The starting design was a 90-residue helical minibinder, directed against a DUF86 domain-containing protein from Oligoflexus.

Target sequence: MLKAKSSHPHLVKMVQHMVRISHYLSETSQKEFFEKRLNYDAIMKQIDLLGETVSQLVNDDQDNITKKFIDIPWAEVRAIRNRSSHNYFSIDPNIIWKYINDELPDIEAGIRNILAKRYRTTEIKDYG

Starting binder sequence: MEELIEKFKRGEADAEDGLRLWAELKRRFIRIYYVKGDKEKALKILVPYFIEFLKLVKENPEKFPTDDPVFRRTVKRMKKRIKEYRELKQ

Predicted starting complex, target first:
Amino acid sequence: MLKAKSSHPHLVKMVQHMVRISHYLSETSQKEFFEKRLNYDAIMKQIDLLGETVSQLVNDDQDNITKKFIDIPWAEVRAIRNRSSHNYFSIDPNIIWKYINDELPDIEAGIRNILAKRYRTTEIKDYG
Amino acid sequence: MEELIEKFKRGEADAEDGLRLWAELKRRFIRIYYVKGDKEKALKILVPYFIEFLKLVKENPEKFPTDDPVFRRTVKRMKKRIKEYRELKQ
Repeated sequence: MLKAKSSHPHLVKMVQHMVRISHYLSETSQKEFFEKRLNYDAIMKQIDLLGETVSQLVNDDQDNITKKFIDIPWAEVRAIRNRSSHNYFSIDPNIIWKYINDELPDIEAGIRNILAKRYRTTEIKDYG
Repeated sequence: MEELIEKFKRGEADAEDGLRLWAELKRRFIRIYYVKGDKEKALKILVPYFIEFLKLVKENPEKFPTDDPVFRRTVKRMKKRIKEYRELKQ
């Protein structure tokens, strides 16, 4: 079983997924998102990948990031993935829209703060 | 979380308790409102906590990171959800 030697790559991936969500969102109106048009599927895929990355971090938290930075809702970010993966027909686009617009930017800011303070990483390439 | 609220009511809480209360409420908010997804039921559960939290912040501003933009946005969103709930009850 190969595990990351550091929690840093997982945090970088989290930011990359959130940056992609923001990018796709900038090209998608609320109406288009509710109608599941344009970038809806791309956004939902990135939410799933974000949750998977959180699972990888929690399962191999070499640097104790999740215990040290309790202000990040690690389990809850992972749980959004489970909702999108396990309950296909009951996913409410309005709830997801509110989450990505109202909550996700502050989660990204928190992860960027961890990267800056703990790892001295301030620049994240969009390519992951 | 109820224990942290009571600690504030007894005058025994400090700034670390304020950070812990904020973190616990944020986690509960995301779990109930976004993960479970029944908006009216979620707000019925959450709004009393939001009201109590905002009262504690007003009464104990030095024990919360009131200058932090993330904290200030959190407060703004709690007020938005309280208004949302009141509108659902109309």

All structures here were computed, and every verdict on binding is a prediction drawn from a modelled interface, not a measurement.

The binder met the target mainly through its second and fourth helices. From helix 2, Lys26 and Arg27 hydrogen-bonded to the backbone of a target loop, at Asp71 and Ile70 respectively. Ile30 lay against the target's Pro73 and Glu76, and Arg31 formed a salt bridge with that glutamate. Further along, Tyr34 rested on the target's Ile95, Lys98, Tyr99 and Glu103, while Val35 met its Ala79 and Ile80.

Helix 4 made largely electrostatic contacts. Its Arg73, Arg77, Lys80 and Arg81 faced an acidic strip formed by the target's Asp102, Glu103 and Asp106, and its Glu84 paired with the target's Lys98. Each variant was made from the best design so far, the incumbent, and compared with it.

## Variant 1: position 27

Mutating Arg27 to Lys made the modelled interaction far weaker, and the starting design remained the incumbent. The arginine in helix 2 had bonded to the backbone of the target's Ile70 and leaned on Pro73 and Glu76. The lysine variant could not be placed reliably. Lysine keeps the positive charge but is shorter and has fewer hydrogen-bond donors; without a dependable structure, whether that mattered is unknown.

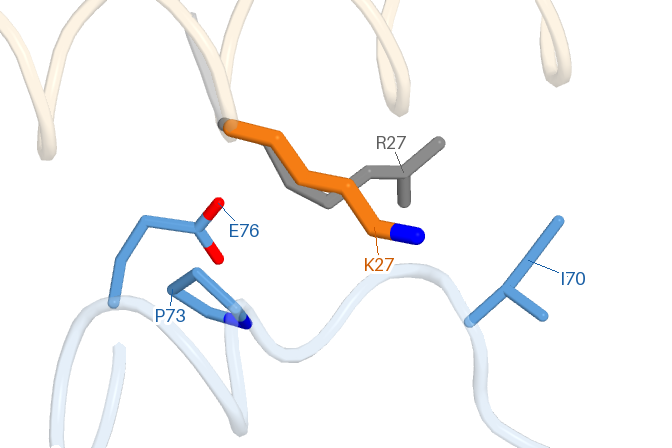
Binder Arg27 to Lys, overlaid on the earlier pose, with the old side chain in gray, the new in orange and target Ile70, Pro73 and Glu76 in blue. Here and below, any dashes link polar atoms that lie close in one sampled model; the text counts only contacts that most of the models share.

## Variant 2: positions 77 and 84

Arg77 to Ile and Glu84 to Ser, both in helix 4, greatly weakened the modelled interaction and were discarded. Arg77 had bonded to the backbone of the target's Asp102 and formed salt bridges with Glu103 and Asp106, while Glu84 had paired with the target's Lys98. Neither replacement is charged, and no convincing binding mode emerged. Lost charge pairing is a plausible cause, though the two mutations cannot be judged separately.

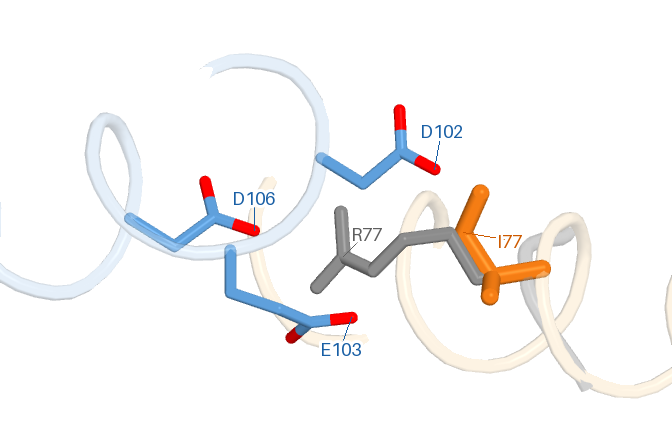
Binder Arg77 to Ile, overlaid on the earlier pose, beside target Asp102, Glu103 and Asp106.

## Variant 3: positions 34 and 84

With Tyr34 to Gln and Glu84 to Gln, the modelled interaction became much weaker, and the incumbent stood. The tyrosine in helix 2 had spread its ring against the target's Ile95, Lys98 and Tyr99 and hydrogen-bonded to Glu103. Glutamine can form hydrogen bonds, but it offers neither an aromatic face at 34 nor a charge for the target's Lys98 at 84. Either loss may have contributed, and the variant's placement was uncertain.

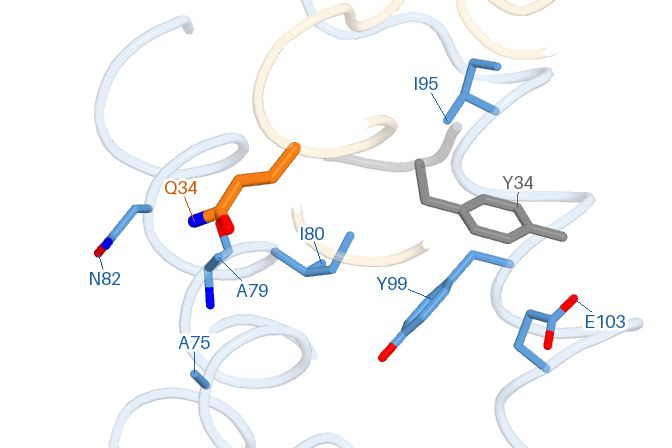
Binder Tyr34 to Gln, overlaid on the earlier pose, among target residues including Ile80, Ile95, Tyr99 and Glu103.

## Variant 4: position 30

Changing Ile30 to Met made the modelled interaction far stronger, and this variant became the incumbent. Methionine kept the contacts from helix 2 to the target's Pro73 and Glu76 and also reached Tyr99. Isoleucine branches close to the backbone, whereas methionine is long and flexible, so it probably filled this space more completely. Elsewhere, the binder's Arg77 stopped lying against the target's Glu103, though their salt bridge survived.

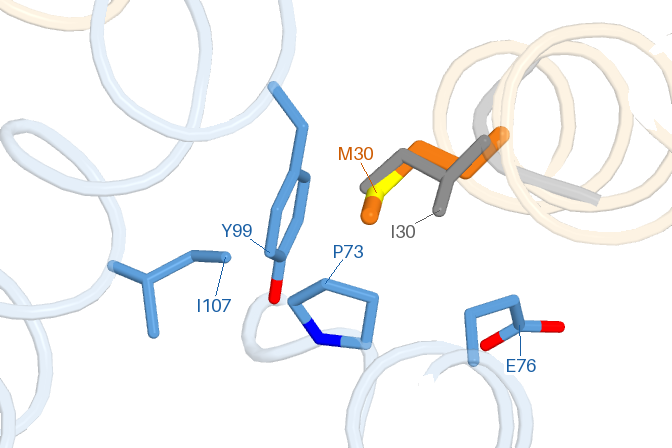
Binder Ile30 to Met, with target Pro73, Glu76, Tyr99 and Ile107.

## Variant 5: positions 22 and 27

Trp22 to Tyr together with Arg27 to Lys strengthened the modelled interaction, and both helix 2 mutations were carried forward with Met30. The tryptophan had made no lasting contact, but tyrosine settled against the target's Asp71, and the binder's Leu19 now touched Ile70. Lys27 reproduced the arginine's contacts, including the backbone hydrogen bond. A closer fit along the target loop may explain the gain. The mutation that had failed in variant 1 was thus acceptable in a new setting.

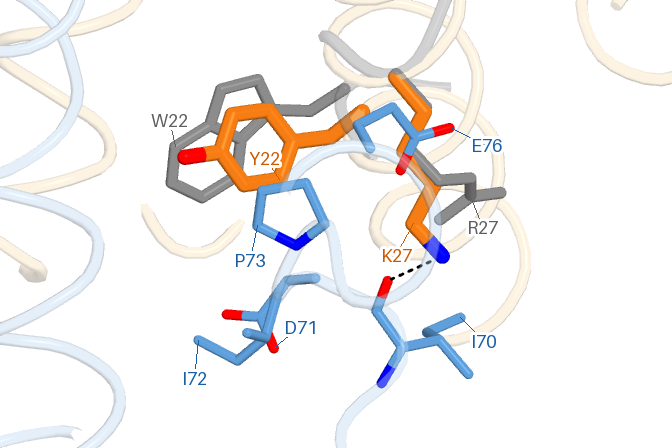
Binder Trp22 to Tyr and Arg27 to Lys, beside target residues Ile70 through Pro73 and Glu76.

## Variant 6: position 31

Replacing Arg31 with Met left the modelled interaction about the same, so the incumbent was kept. This helix 2 arginine had both rested on the target's Glu76 and formed a salt bridge with it. Methionine preserved only the packing. The charge pair apparently added little, as is common for salt bridges that must compete with water.

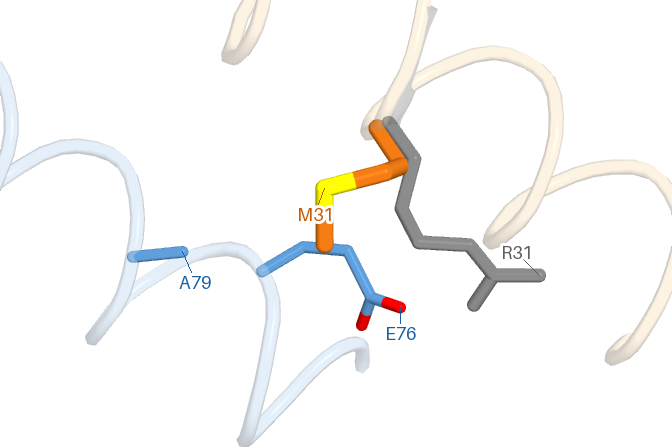
Binder Arg31 to Met, next to target Glu76 and Ala79.

## Variant 7: positions 31 and 50

Combining Arg31 to Met with Phe50 to Met made no appreciable difference to the modelled interaction, and neither was adopted. Position 31 again lost its salt bridge while staying against the target's Glu76. Position 50, in helix 3, had no sustained contact with the target in either form. The binder's Met30 picked up a contact with the target's Val77, without evident benefit.

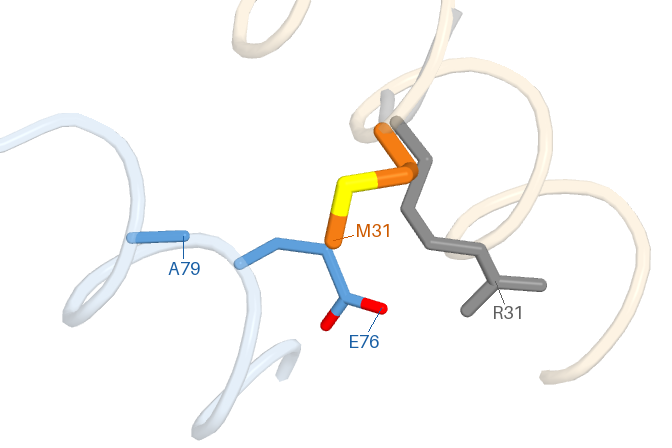
The binder's Arg31 to Met mutation in variant 7, with target Glu76 and Ala79.

## Variant 8: position 50

On its own, Phe50 to Met left the modelled interaction essentially unchanged, and the incumbent stayed. Neither side chain engaged the target. Exchanging one large hydrophobic residue for another away from the interface seemed harmless, and the result argued against a hidden gain and loss cancelling in variant 7.

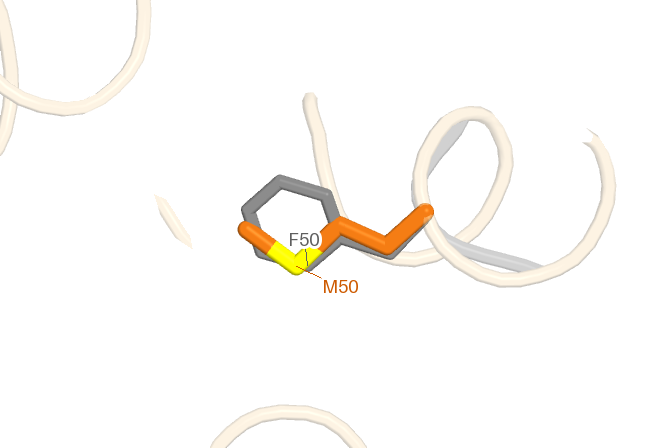
Binder Phe50 to Met, with no target residue near enough to be drawn.

## Variant 9: position 27

When Lys27 was returned to Arg, the modelled interaction held steady, and lysine was retained. Both residues bonded to the backbone of the target's Ile70 and lay across Pro73 and Glu76. Since they were interchangeable here, the gain in variant 5 probably came from Tyr22. These contacts do not explain why lysine had fared so poorly in the starting design.

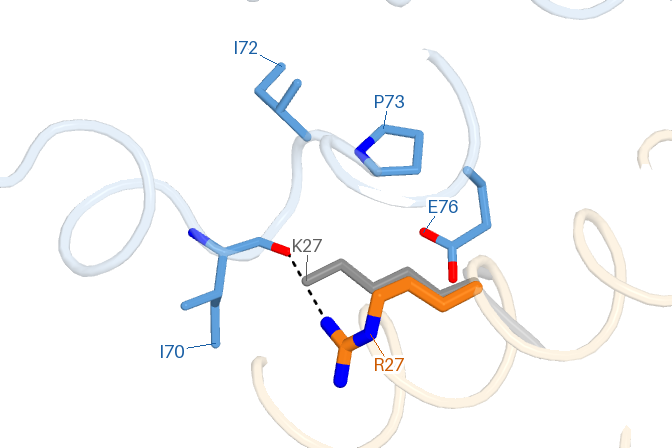
Binder Lys27 to Arg, with target Ile70, Ile72, Pro73 and Glu76.

## Variant 10: positions 30 and 70

Met30 to Val and Val70 to Ala gave a far weaker modelled interaction and were rejected. Valine at 30 still touched the target's Glu76 but fell short of Pro73 and Tyr99. The binder's Leu19 contact and Lys27 hydrogen bond with the target's Ile70 disappeared too. In helix 4, the new alanine kept the contact with the target's Asp106. The structural changes point toward position 30, in keeping with variant 4, although a share for the alanine cannot be excluded.

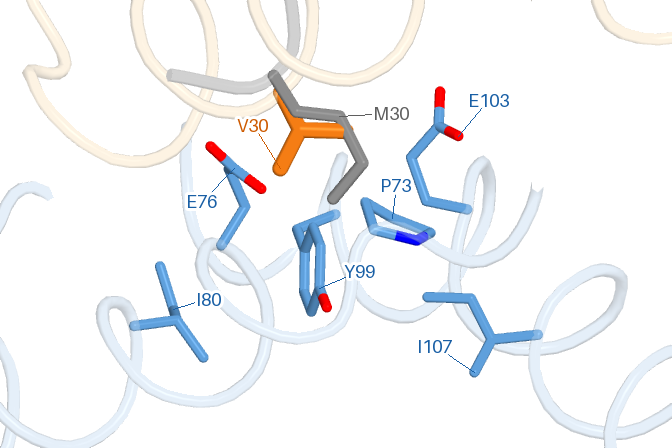
Binder Met30 to Val, among target residues including Pro73, Glu76 and Tyr99.

## Variant 11: position 27

After Lys27 was mutated to Phe, the modelled interaction was much weaker, and the incumbent remained. No trustworthy arrangement of the complex was found. A phenylalanine side chain cannot replace the hydrogen bond to the backbone of the target's Ile70, and it brings a rigid, uncharged ring near Glu76. The site seemed to need more than a surface to lay against the target's Pro73.

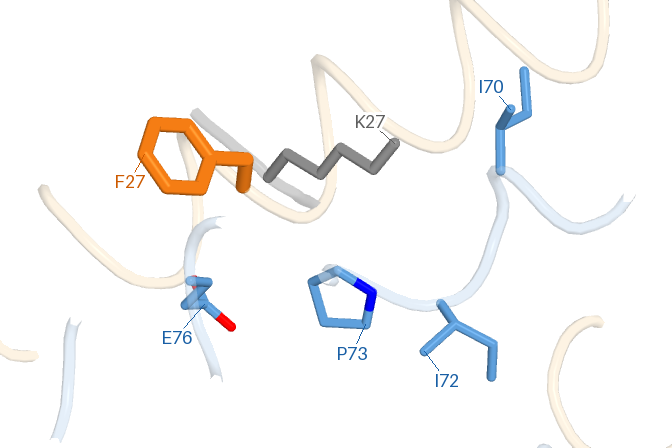
Binder Lys27 to Phe, with target Ile70, Ile72, Pro73 and Glu76.

## Variant 12: positions 31 and 88

Arg31 to Met paired with Leu88 to Lys neither strengthened nor weakened the modelled interaction noticeably, and the pair was not kept. Met31 again rested on the target's Glu76 without a salt bridge, and Met30 again reached the target's Val77. Position 88, near the end of helix 4, made no regular contact as leucine or lysine, which probably explains why a new charge was tolerated there.

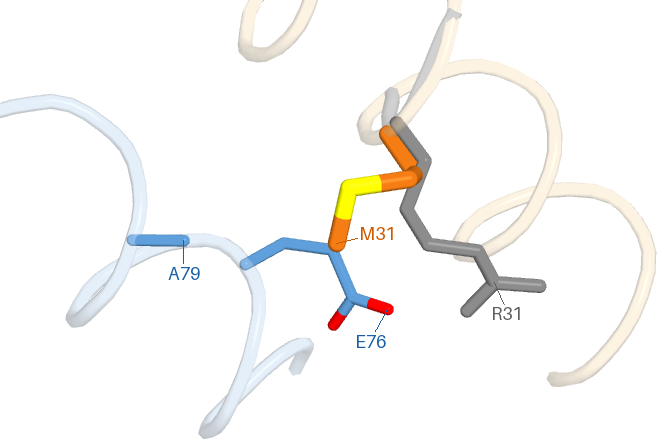
The binder's Arg31 to Met mutation in variant 12, with target Glu76 and Ala79.

## Variant 13: positions 27 and 73

Lys27 to Glu and Arg73 to Lys weakened the modelled interaction sharply, leaving the incumbent in place. The variant had no well-defined position on the target. Glutamate at 27 cannot donate the hydrogen bond to the target's Ile70 and would bring a negative charge near Glu76. Lysine at 73 could in principle keep the salt bridge from helix 4 to the target's Asp106. The charge reversal is therefore the likelier cause, though it was not tested alone.

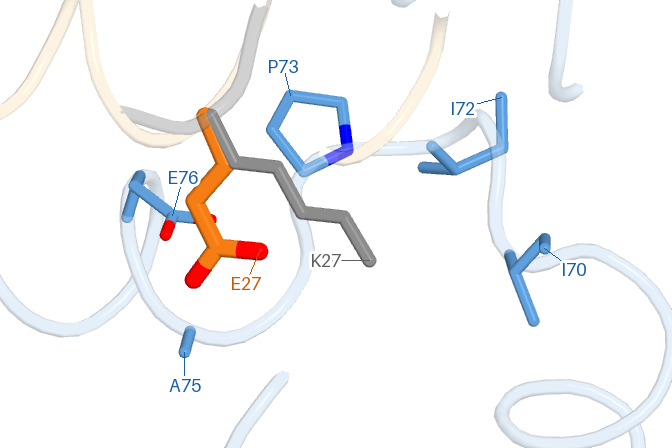
Binder Lys27 to Glu, overlaid on the earlier pose, near target Ile70, Pro73 and Glu76.

## Variant 14: positions 23 and 76

Mutating Ala23 to Ile and Lys76 to Glu left the modelled interaction far weaker, and both were dropped. The alanine in helix 2 had sat against the target's Ile70, whereas isoleucine met Asp71 instead. The binder also lost Leu19's contact with Ile70 and Lys26's bond to the Asp71 backbone, suggesting that the extra bulk crowded the loop. Separating the like charges of binder Lys39 and target Lys98 did not compensate. Binder position 76 made no persistent contact, but its charge reversal made helix 4 less positive near an acidic surface and may also have counted.

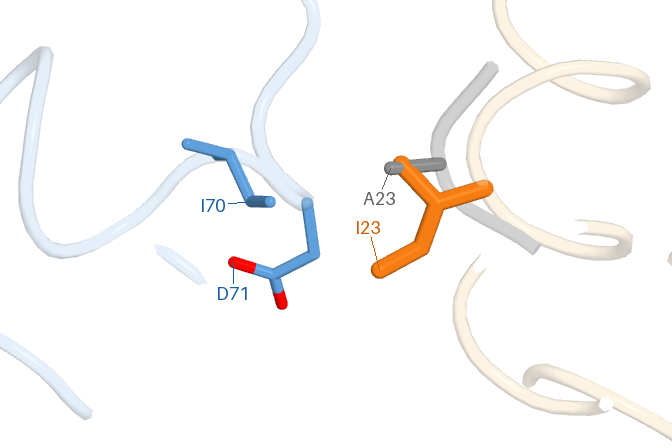
Binder Ala23 to Ile, beside target Ile70 and Asp71.

## Variant 15: positions 33 and 34

Tyr33 to Leu with Tyr34 to Trp produced a much weaker modelled interaction, and the incumbent was unchanged. In the incumbent, Tyr33 only grazed the target's Ile95 and Lys98, while Tyr34 lay on Lys98, Tyr99 and Glu103 and hydrogen-bonded to the last. Tryptophan is aromatic too, but larger and without the hydroxyl, so it may have fitted poorly. The complex could not be modelled with confidence, and the leucine's role remained unresolved.

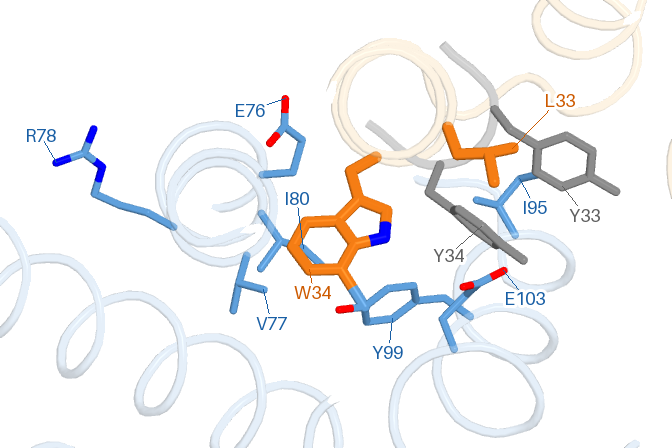
Binder Tyr33 to Leu and Tyr34 to Trp, among target residues including Ile80, Ile95, Tyr99 and Glu103.

## Variant 16: position 34

The single mutation Tyr34 to Lys greatly weakened the modelled interaction and was not retained. Again no reliable complex was obtained. Lysine might have paired with the target's Glu103, but it lacks a ring to lay against Tyr99 and would add positive charge near Lys98. Together with the glutamine and tryptophan variants, this suggested that the site favors tyrosine's particular combination of ring and hydroxyl.

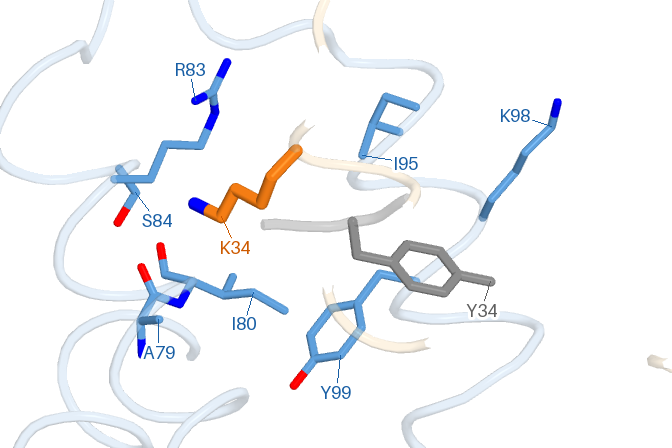
Binder Tyr34 to Lys, overlaid on the earlier pose, near target Ile95, Lys98 and Tyr99.

## Variant 17: position 35

With Val35 changed to Ile, the modelled interaction grew weaker, so valine stayed. Both side chains, at the far end of helix 2, nestled against the target's Glu76, Ala79 and Ile80, and the backbone hydrogen bond to Arg83 persisted. The contacts alone do not account for the decline, although the space may be too snug for an extra carbon.

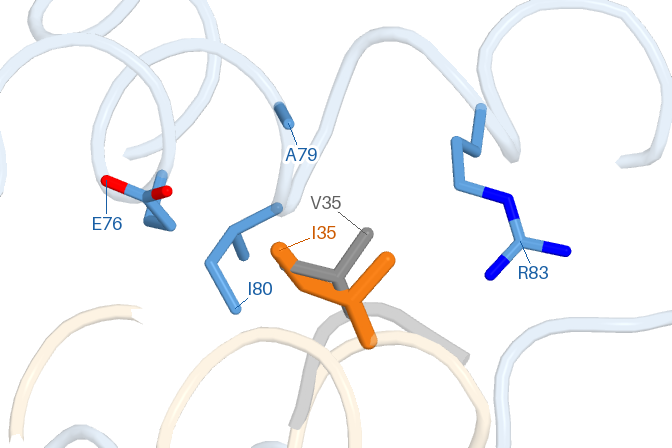
Binder Val35 to Ile, with target Glu76, Ala79, Ile80 and Arg83.

## Variant 18: position 35

Val35 to Ala made the modelled interaction far weaker and was set aside. Alanine lost valine's contacts and merely brushed the target's Arg83 and Ile95. The binder's Lys27 also let go of the target's Ile70 and Pro73. New contacts from binder Phe29 and Arg81 to the target's Glu103 did not make up for this. Valine's bulk appeared to help seat the whole helix.

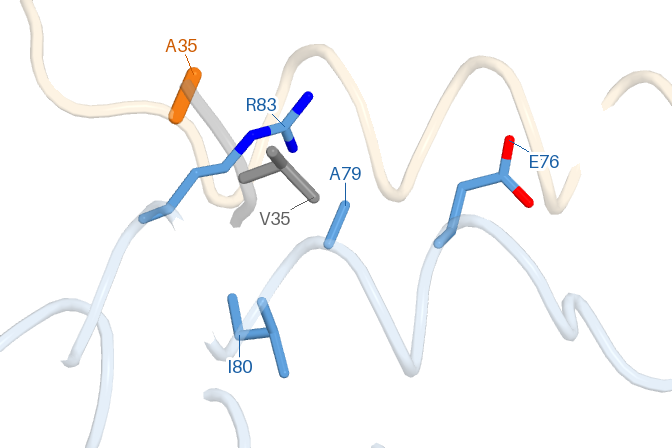
Binder Val35 to Ala, with target Glu76, Ala79, Ile80 and Arg83.

## Variant 19: positions 20 and 35

Under Arg20 to Lys and Val35 to Thr, the modelled interaction weakened greatly, and the incumbent held. Position 20 in helix 2 only skimmed the target's Ile70 with either residue. Threonine kept just a glancing contact with the target's Arg83, the binder shifted, and its Lys27 again lost Ile70 and Pro73. Threonine resembles valine in shape but carries a hydroxyl in place of a methyl. That polarity probably suited the hydrophobic patch poorly, though the mutation was not isolated.

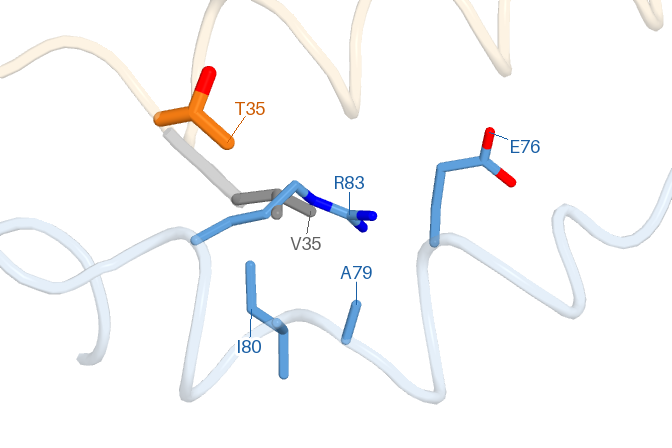
Binder Val35 to Thr, with target Glu76, Ala79, Ile80 and Arg83.

## The final design and the target's preferences

The best design overall was variant 5, carrying Trp22 to Tyr, Arg27 to Lys and Ile30 to Met. Its interface was modelled with confidence, and its predicted interaction was far stronger than that of the starting design.

Final binder sequence: MEELIEKFKRGEADAEDGLRLYAELKKRFMRIYYVKGDKEKALKILVPYFIEFLKLVKENPEKFPTDDPVFRRTVKRMKKRIKEYRELKQ

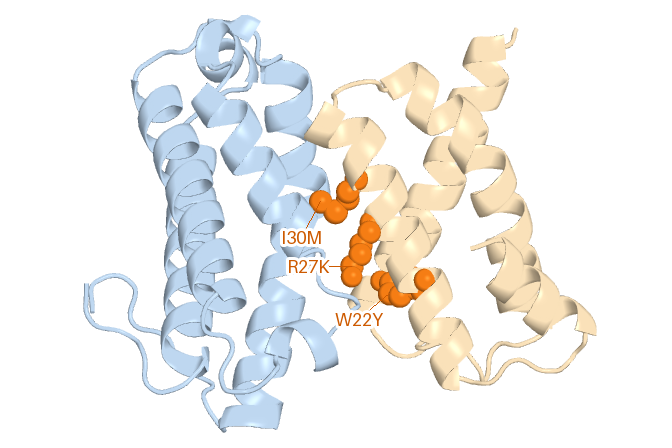
The final complex, with the target in pale blue, the binder in pale orange and the side chains that differ from the start as orange spheres.

The predictions favored a close fit along the binder's helix 2. Position 30 did best with a long, flexible methionine reaching from the target's Pro73 to Tyr99. Position 34 favored tyrosine, with its ring on the target's Tyr99 and its hydrogen bond to Glu103. Position 35 favored valine against the target's Ala79 and Ile80, with larger, smaller and more polar replacements all appearing in weaker designs.

Beside the target loop at Ile70 and Asp71, the models favored tyrosine at 22, a long, positive hydrogen-bond donor at 27 and, less certainly, a small residue at 23. Lysine and arginine served equally at 27 once Met30 and Tyr22 were present. On helix 4, arginines at 73, 77 and 81 complemented the target's acidic strip, although none was tested alone. Positions 31, 50 and 88 tolerated the substitutions tried.

The predictions argued against an aromatic or acidic residue at 27, a short side chain at 30 and any of the tested replacements at 34 or 35. More tentatively, they also disfavored added bulk at 23 and removing positive charge from helix 4.